# Pairing Charges on a HicA Toxin with an Antibody Fv

A charged protein surface is awkward to bind. Water already solvates its side chains well, so a binder must replace the interactions it displaces. When acidic and basic patches sit close together, each needs its own partner in the right place. That is the problem posed by this site on a type II toxin-antitoxin system HicA family toxin from a Phycisphaerales bacterium.

Target sequence: MPLPKGLRPRQVVRALQRAGWTVARQAGGHLILSKPGRRPIPVPQHKTIKTGLLRRIIVEAGLTVDEFNDLR

Starting antibody Fv: VH: QVQLVESGGGSVQPGRSLRLSCEASGFTFSKYAMHWVRQPPGKGLEWVSSINSDGSNTAYADSVKGRFTISRDNARNSLYLQMNSLRLEDTAFYYCAKSYYPSTSIFGRIDYWGQGTLVTVSS VL: QSVLTQPPSASGTPGQRVTISCSGSSSNVDIDNVYWYQQLPGTAPKLLIYRTSNRASGVPDRFSGSRSGTSASLAISGLRSEDEADYYCAALSDSLNSPYVFGTGTKVTVL

A model of the two together, with the target as the first chain:
Amino acid sequence: MPLPKGLRPRQVVRALQRAGWTVARQAGGHLILSKPGRRPIPVPQHKTIKTGLLRRIIVEAGLTVDEFNDLR
Amino acid sequence: QVQLVESGGGSVQPGRSLRLSCEASGFTFSKYAMHWVRQPPGKGLEWVSSINSDGSNTAYADSVKGRFTISRDNARNSLYLQMNSLRLEDTAFYYCAKSYYPSTSIFGRIDYWGQGTLVTVSS
Amino acid sequence: QSVLTQPPSASGTPGQRVTISCSGSSSNVDIDNVYWYQQLPGTAPKLLIYRTSNRASGVPDRFSGSRSGTSASLAISGLRSEDEADYYCAALSDSLNSPYVFGTGTKVTVL
Repeated sequence: MPLPKGLRPRQVVRALQRAGWTVARQAGGHLILSKPGRRPIPVPQHKTIKTGLLRRIIVEAGLTVDEFNDLR
Repeated sequence: QVQLVESGGGSVQPGRSLRLSCEASGFTFSKYAMHWVRQPPGKGLEWVSSINSDGSNTAYADSVKGRFTISRDNARNSLYLQMNSLRLEDTAFYYCAKSYYPSTSIFGRIDYWGQGTLVTVSS
Repeated sequence: QSVLTQPPSASGTPGQRVTISCSGSSSNVDIDNVYWYQQLPGTAPKLLIYRTSNRASGVPDRFSGSRSGTSASLAISGLRSEDEADYYCAALSDSLNSPYVFGTGTKVTVL
């Protein structure tokens, strides 16, 4: 499954928001996204999201790459 | 095969109420977000309301907010739209539609639509 | 609020190529993720294209989607009489409380 490359934080946060996550707070250069019943997801807010981190974010969000691509 | 069958349409006077039902089969209903989309005769599509898989998140178009209520009964594979205080502009075919992904999101691609039920509001 | 504008009609003879545009009237609509639906006369809409250019399962390859600048396009090559239908684009809204915006619709006539 090809991951999108070079995503900005805003694109990743938007997909998570569309997946039902909310920005709960900001800490240490990260936006902390929350969803009831799930562990928080930290997203760096000031740099391009590398492919390895993006895959972890997608998995932790409970999304497939295909679904994530529909939401971004 | 996915099947969505709407019912409960009819003709009513302004100010009255109707309840639409959608019976689902051919997929695990409880895992999918569901939608109502309407189409006035001879006109375009308008999103009306959405509900996520467990019913914990609902959304409404501004034109129907406060008057329409979406609900679901996962044990009966049924989606509902309670329509109160009906107006002339609510006249339309009402389609039941399902999300493509088994997901808690009301966003994403809609992949299957029922055939619709006609609601006519007239004096 | 947000509107996706389409031409009200388009026409062609069998075998011709017809193109339908879909443009956003505001920056609040993400045209990178445009869907296209076909609605044959008297039937429910059917998904043709998702994520701007991907064909849904079972959709013939004479249907294609693309993006140019601030608008998306659906093209029907090798036009056939069975393609006579209404076509709607749709996109996700920036509003988390209103997930879908549909286009104004285009009636395609096969001459």

All structures and binding effects here are computed estimates, untested by experiment. Numbering is sequential along each chain. Binder residues are marked HC (heavy chain) or LC (light chain), and unmarked residues belong to the target.

In the starting model, HC Y101, HC R109 and LC R51 meet an acidic helical patch formed by D66, E67 and D70. HC F107, LC L92 and LC L96 gather around R18, also on a helix, while HC T104 reaches K35 in a loop. Each candidate is made from, and compared with, the best design so far, called the parent.

## 1. LC L96V

Upon LC L96V, the complex is predicted to form about as readily. The CDR-L3 leucine rests against Q17 and R18, whereas the shorter valine makes no lasting target contact. The hydrogen bond from HC S103 to E67 also disappears. Both seem dispensable here, and the parent stays.

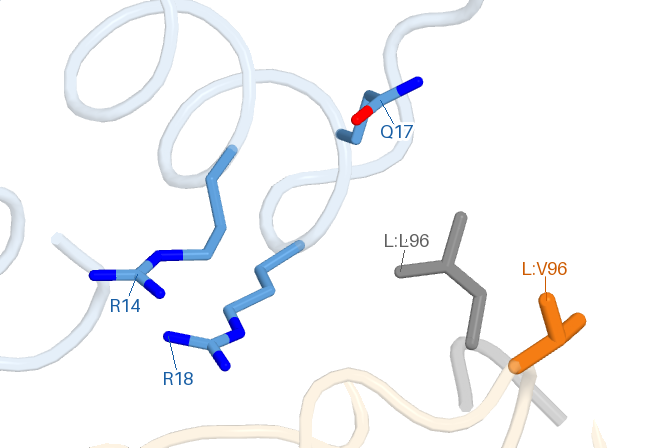
LC L96V near R14, Q17 and R18, with the old side chain gray, the new one orange and target residues blue. Only one of the repeated predictions is pictured each time, with dashes for its possible hydrogen bonds; the description keeps to bonds found in a majority of the models.

## 2. LC D30S

The predicted effect of LC D30S on binding is neutral. This CDR-L1 aspartate only grazes R18 and R72, so its charge probably earns little. Serine has no persistent contact, and HC T104 loses its hydrogen bond to K35. The parent is kept.

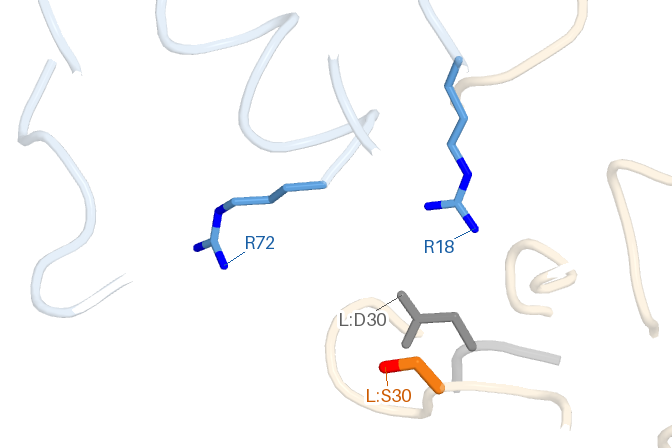
LC D30S with target R18 and R72.

## 3. HC G108L

In the HC G108L variant, modelled recognition of the target roughly equals the parent's. Leucine packs against L71, which the CDR-H3 glycine scarcely reaches. However, hydrogen bonds from HC Y101 to the E67 backbone and from HC T104 to K35 are lost, along with the HC R109 salt bridge to D66. The hydrophobic gain may simply offset the polar losses, and glycine stays.

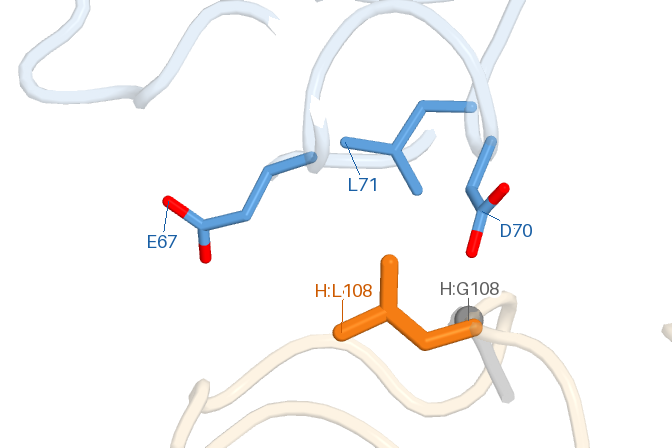
HC G108L beside target E67, D70 and L71.

## 4. HC T104Y, LC N33D and LC R51S

Under HC T104Y, LC N33D and LC R51S, predicted binding is far worse, with no reliable pose. In the parent, HC T104 hydrogen-bonds to K35, LC N33 hydrogen-bonds to the R72 backbone, and LC R51 in CDR-L2 forms salt bridges with D66 and D70. Removing a positive charge and adding a negative one near the acidic patch is a plausible cause, but no single replacement can be blamed. All three are dropped.

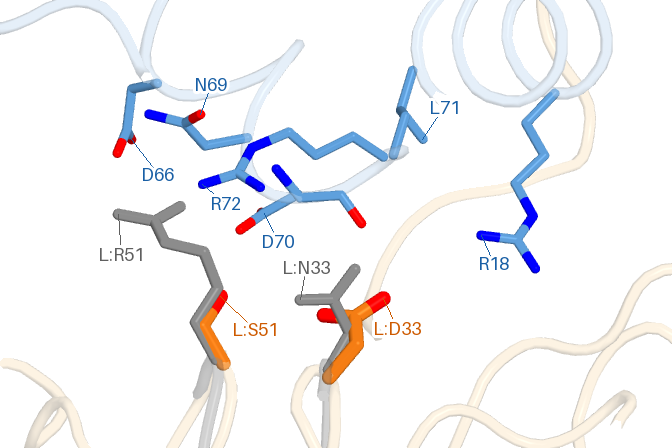
LC N33D and LC R51S laid onto the parent's pose, near target D66, N69, D70 and R72.

## 5. LC D94F

Upon LC D94F, the modelled complex forms about as readily as before. The CDR-L3 aspartate hydrogen-bonds to R14 through its backbone, while phenylalanine instead lies against that arginine. HC R109 also gains packing with D70. Aromatic rings suit arginine's flat guanidinium group, but the exchange looks even, and the parent stands.

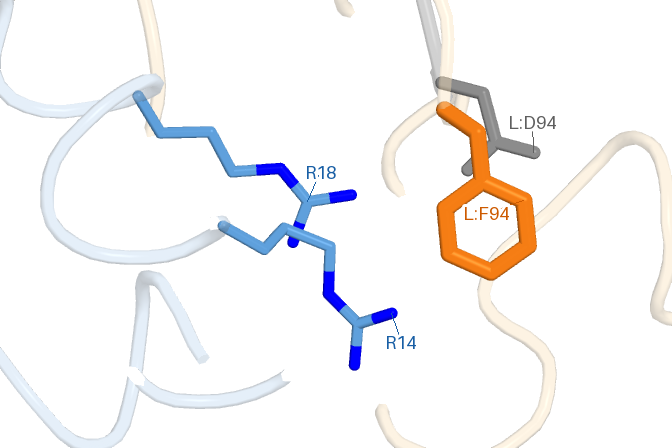
LC D94F with target R14 and R18.

## 6. HC S105P, HC F107N and LC R51D

The computed effect of HC S105P, HC F107N and LC R51D is strongly negative, and no convincing pose emerges. Proline removes the serine that hydrogen-bonds to the R18 backbone and touches A19. Asparagine removes the ring lying against R18, and aspartate reverses the charge facing D66 and D70. Any of these could hurt, and none is carried forward.

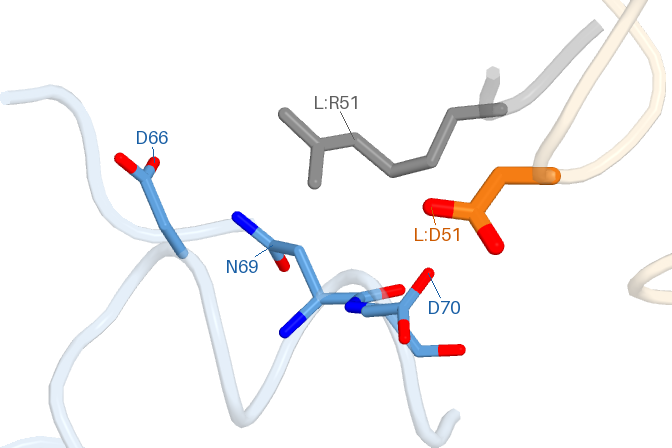
LC R51D near target D66, N69 and D70.

## 7. HC F107Y

In the HC F107Y variant, predicted recognition is on a par with the parent's. Tyrosine packs against R18 as phenylalanine does, suggesting that their shared ring is what counts. CDR-L3 contacts shift: LC D94 gains a salt bridge to R18, LC S93 loses its backbone hydrogen bond to it, and LC L96 leaves Q17 and R18. Phenylalanine is retained.

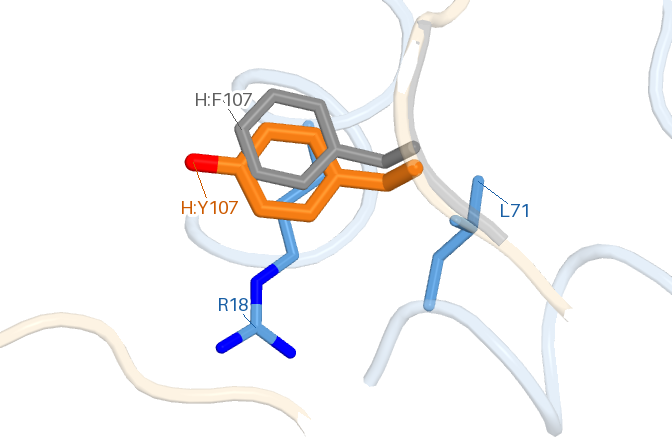
HC F107Y beside target R18 and L71.

## 8. HC R109Y

Under HC R109Y, binding is expected to be worse. The CDR-H3 arginine forms salt bridges with both D66 and D70, whereas tyrosine merely packs against D70. HC Y101 and LC R51 also lose polar links to D66, and HC T104 releases K35. New packing between LC L92 and L71 apparently cannot make up for this, so arginine stays.

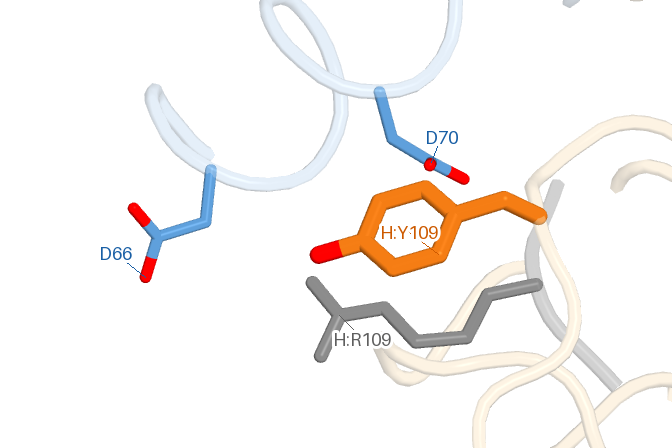
HC R109Y facing target D66 and D70.

## 9. HC R109D

Upon HC R109D, the complex is predicted to form far less readily, and its pose is uncertain. Aspartate gives up both salt bridges and would bring a carboxylate toward D66 and D70. Repulsion may explain why it fares worse than uncharged tyrosine. The parent is unchanged.

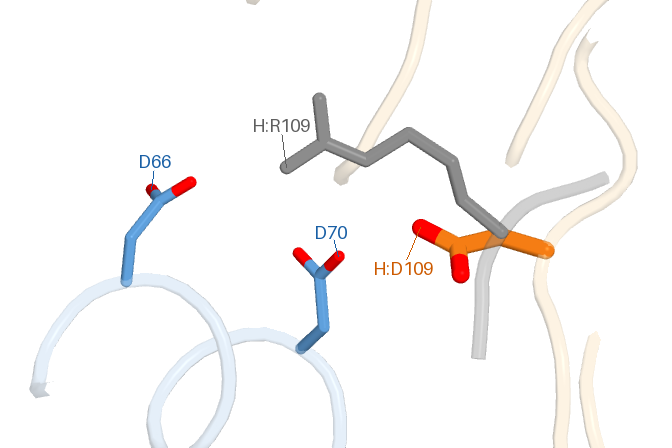
HC R109D laid onto the parent's pose, with target D66 and D70.

## 10. HC R109P

The predicted effect of HC R109P is negative, again without a dependable pose. Proline cannot pair with D66 or D70, and it constrains the loop backbone. Three very different replacements all lose the positive charge and all fall behind, which points to that charge as the useful feature. Arginine is kept.

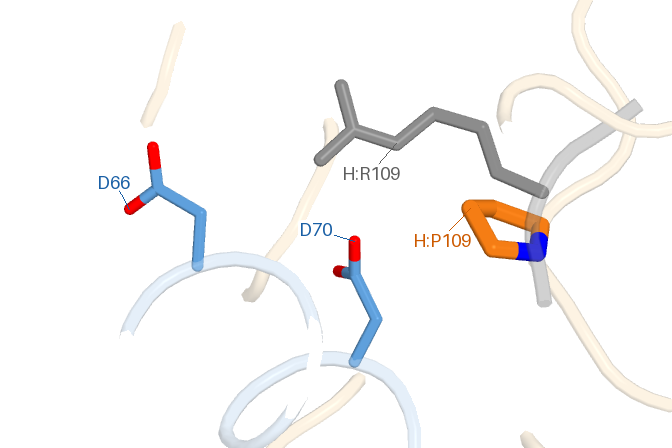
HC R109P near target D66 and D70.

## 11. HC F107D

In the HC F107D variant, predicted recognition is much poorer than in the parent, and the model finds no trustworthy pose. Aspartate might seem a natural partner for R18, but it removes the broad surface that lies against that side chain. Since tyrosine is tolerated, this position appears to need a ring's packing more than an opposite charge. The replacement is discarded.

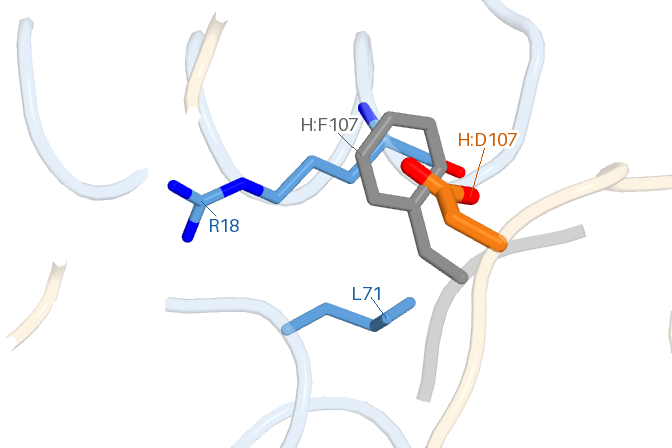
HC F107D laid onto the parent's pose, near target R18 and L71.

## 12. LC S93G

Under LC S93G, modelled binding is better. This CDR-L3 position hydrogen-bonds to R18 through its backbone, so glycine keeps the interaction. Elsewhere, HC Y101 gains a hydrogen bond to D70. Glycine's conformational freedom may let the interface settle more comfortably, though the contacts do not establish this. The candidate becomes the parent.

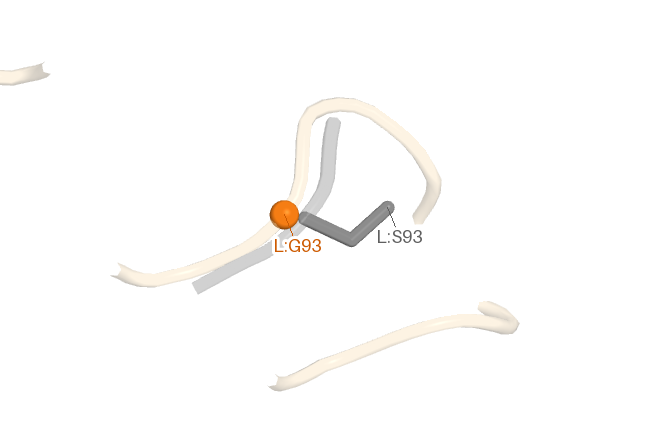
LC S93G, with no target residue close enough to be drawn.

## 13. HC Y101E, HC S103P and LC L92V

Upon HC Y101E, HC S103P and LC L92V, the complex is expected to form much less readily, with no credible pose. Glutamate would put another acid where tyrosine packs and hydrogen-bonds across D66, E67 and D70. Proline cannot keep serine's hydrogen bond to E67, and valine shortens a leucine touching R18 and L71. Their individual costs cannot be separated, and the parent remains.

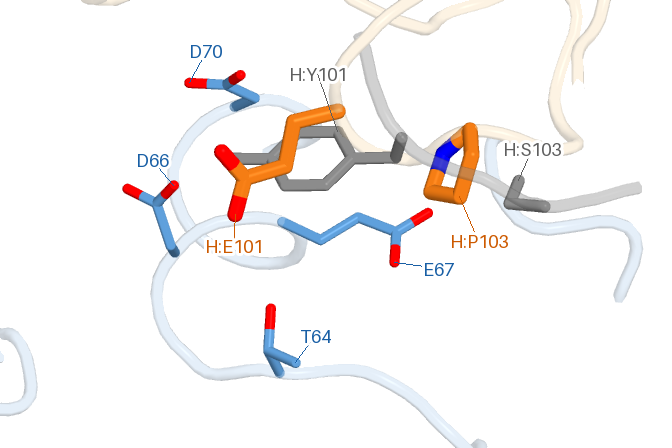
HC Y101E and HC S103P laid onto the parent's pose, near target D66, E67 and D70.

## 14. HC Y101H

The computed effect of HC Y101H on binding is positive. Histidine keeps the packing against D66 and E67 and the hydrogen bond to D70, although tyrosine's other hydrogen bonds and its packing with D70 are gone. The contacts alone do not explain the gain. A compact polar ring may sit more easily among carboxylates, particularly if it takes up a proton. This is the new parent, carrying LC S93G too.

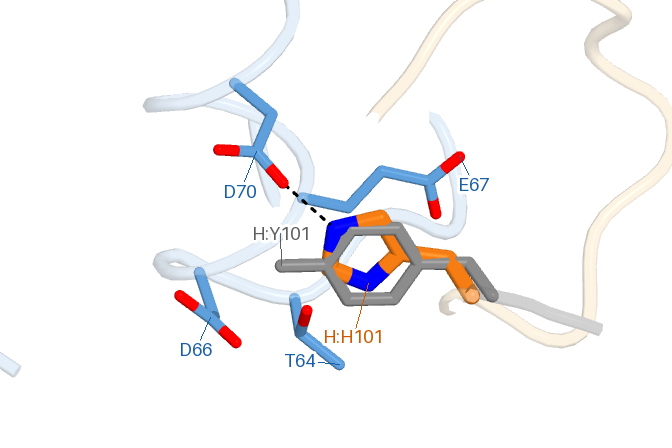
HC Y101H among target T64, D66, E67 and D70.

## 15. LC S98G

In the LC S98G variant, recognition is predicted to be poorer than in the parent. Neither residue makes a sustained target contact, yet LC L96 loses its packing with R18 and HC R109 its packing with D70. Serine may help hold CDR-L3 in shape, so it stays.

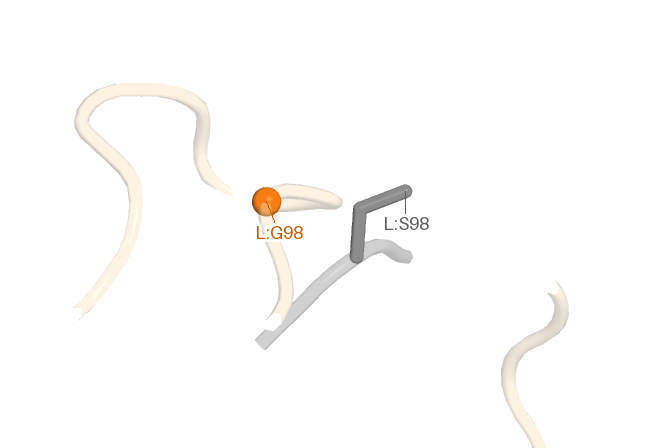
LC S98G, with no target residue near enough to be shown.

## 16. LC Y35A

Under LC Y35A, predicted binding is worse. The CDR-L1 tyrosine only brushes D70, and alanine has no stable contact. So small a loss hardly explains the result, and the ring may instead support neighbouring binder side chains. Tyrosine is retained.

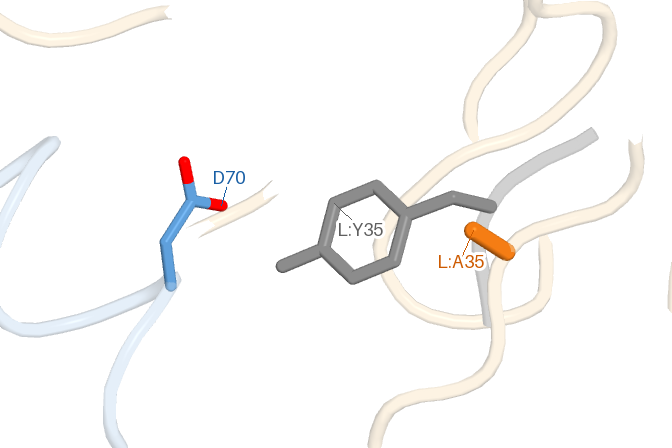
LC Y35A near target D70.

## 17. HC T104D, LC V29T and LC N97D

Upon HC T104D, LC V29T and LC N97D, the complex is predicted to form more readily. At HC position 104, a hydrogen bond to K35 becomes a salt bridge. Neither LC position makes steady target contact before or after. The new charge pair is the most visible explanation, but it is not tested alone. All three replacements pass into the new parent.

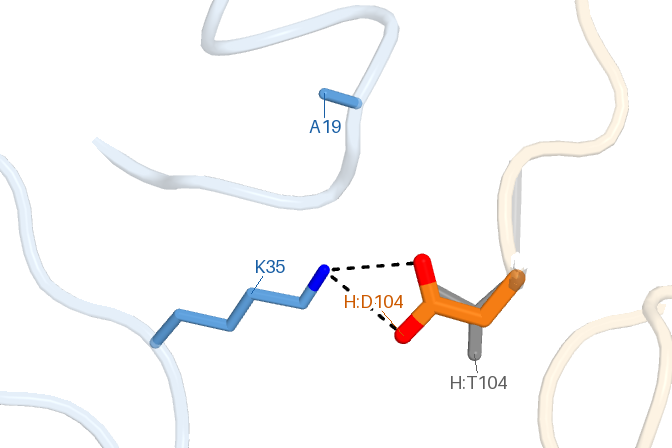
HC T104D with target A19 and K35.

## 18. HC H101V

The predicted effect of HC H101V is strongly negative. In this parent, histidine packs against D66, E67 and D70 and hydrogen-bonds to D70, while valine touches only E67. HC S103, LC N33 and LC R51 each lose a hydrogen bond to the acidic helix, although HC F107 and LC L92 gain packing with L71. Small size alone seems insufficient without a polar ring, and histidine stays.

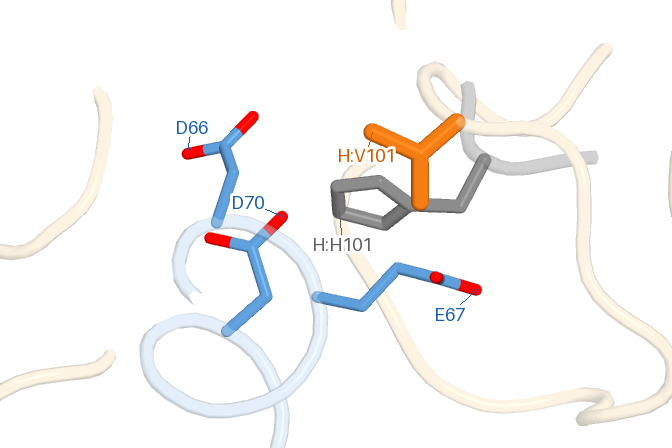
HC H101V beside target D66, E67 and D70.

## What this target wants

The best design is candidate 17, which carries HC Y101H, HC T104D, LC V29T, LC S93G and LC N97D. Its predicted binding is far better than the starting design's, and its interface is modelled with confidence.

Final sequence: VH: QVQLVESGGGSVQPGRSLRLSCEASGFTFSKYAMHWVRQPPGKGLEWVSSINSDGSNTAYADSVKGRFTISRDNARNSLYLQMNSLRLEDTAFYYCAKSYHPSDSIFGRIDYWGQGTLVTVSS VL: QSVLTQPPSASGTPGQRVTISCSGSSSNTDIDNVYWYQQLPGTAPKLLIYRTSNRASGVPDRFSGSRSGTSASLAISGLRSEDEADYYCAALGDSLDSPYVFGTGTKVTVL

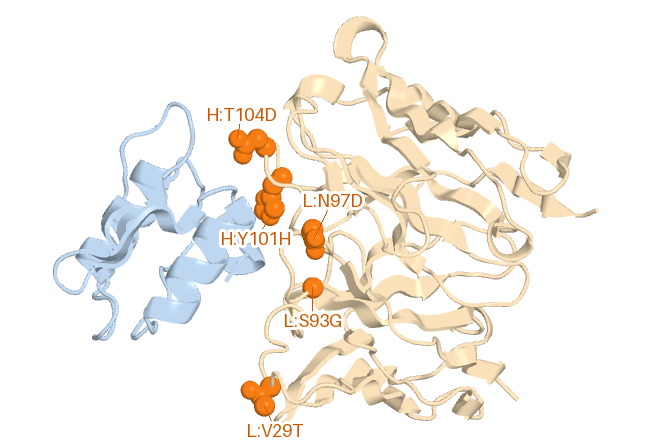
The whole final complex, with the target pale blue, the binder pale orange and side chains that differ from the start as orange spheres.

At the acidic helix, the predictions favor arginine at HC 109 to pair with D66 and D70, and a ring that can hydrogen-bond at HC 101, with histidine ahead of tyrosine. LC R51 pairs with the same two aspartates and looks worth keeping, although it is only replaced in combinations.

At R18, they favor phenylalanine or tyrosine at HC 107, alongside a backbone hydrogen bond from LC 93, where glycine beats serine. Aspartate at HC 104 suits K35, though its benefit is not isolated. LC 30, LC 94, LC 96 and HC 108 each tolerate the replacement tried, without gaining from it.

The models argue against putting acids opposite the acidic helix, trading the HC 107 ring for a carboxylate, or placing valine at HC 101. They also favor leaving LC Y35 and LC S98 intact, even though these residues make little or no direct contact with the target.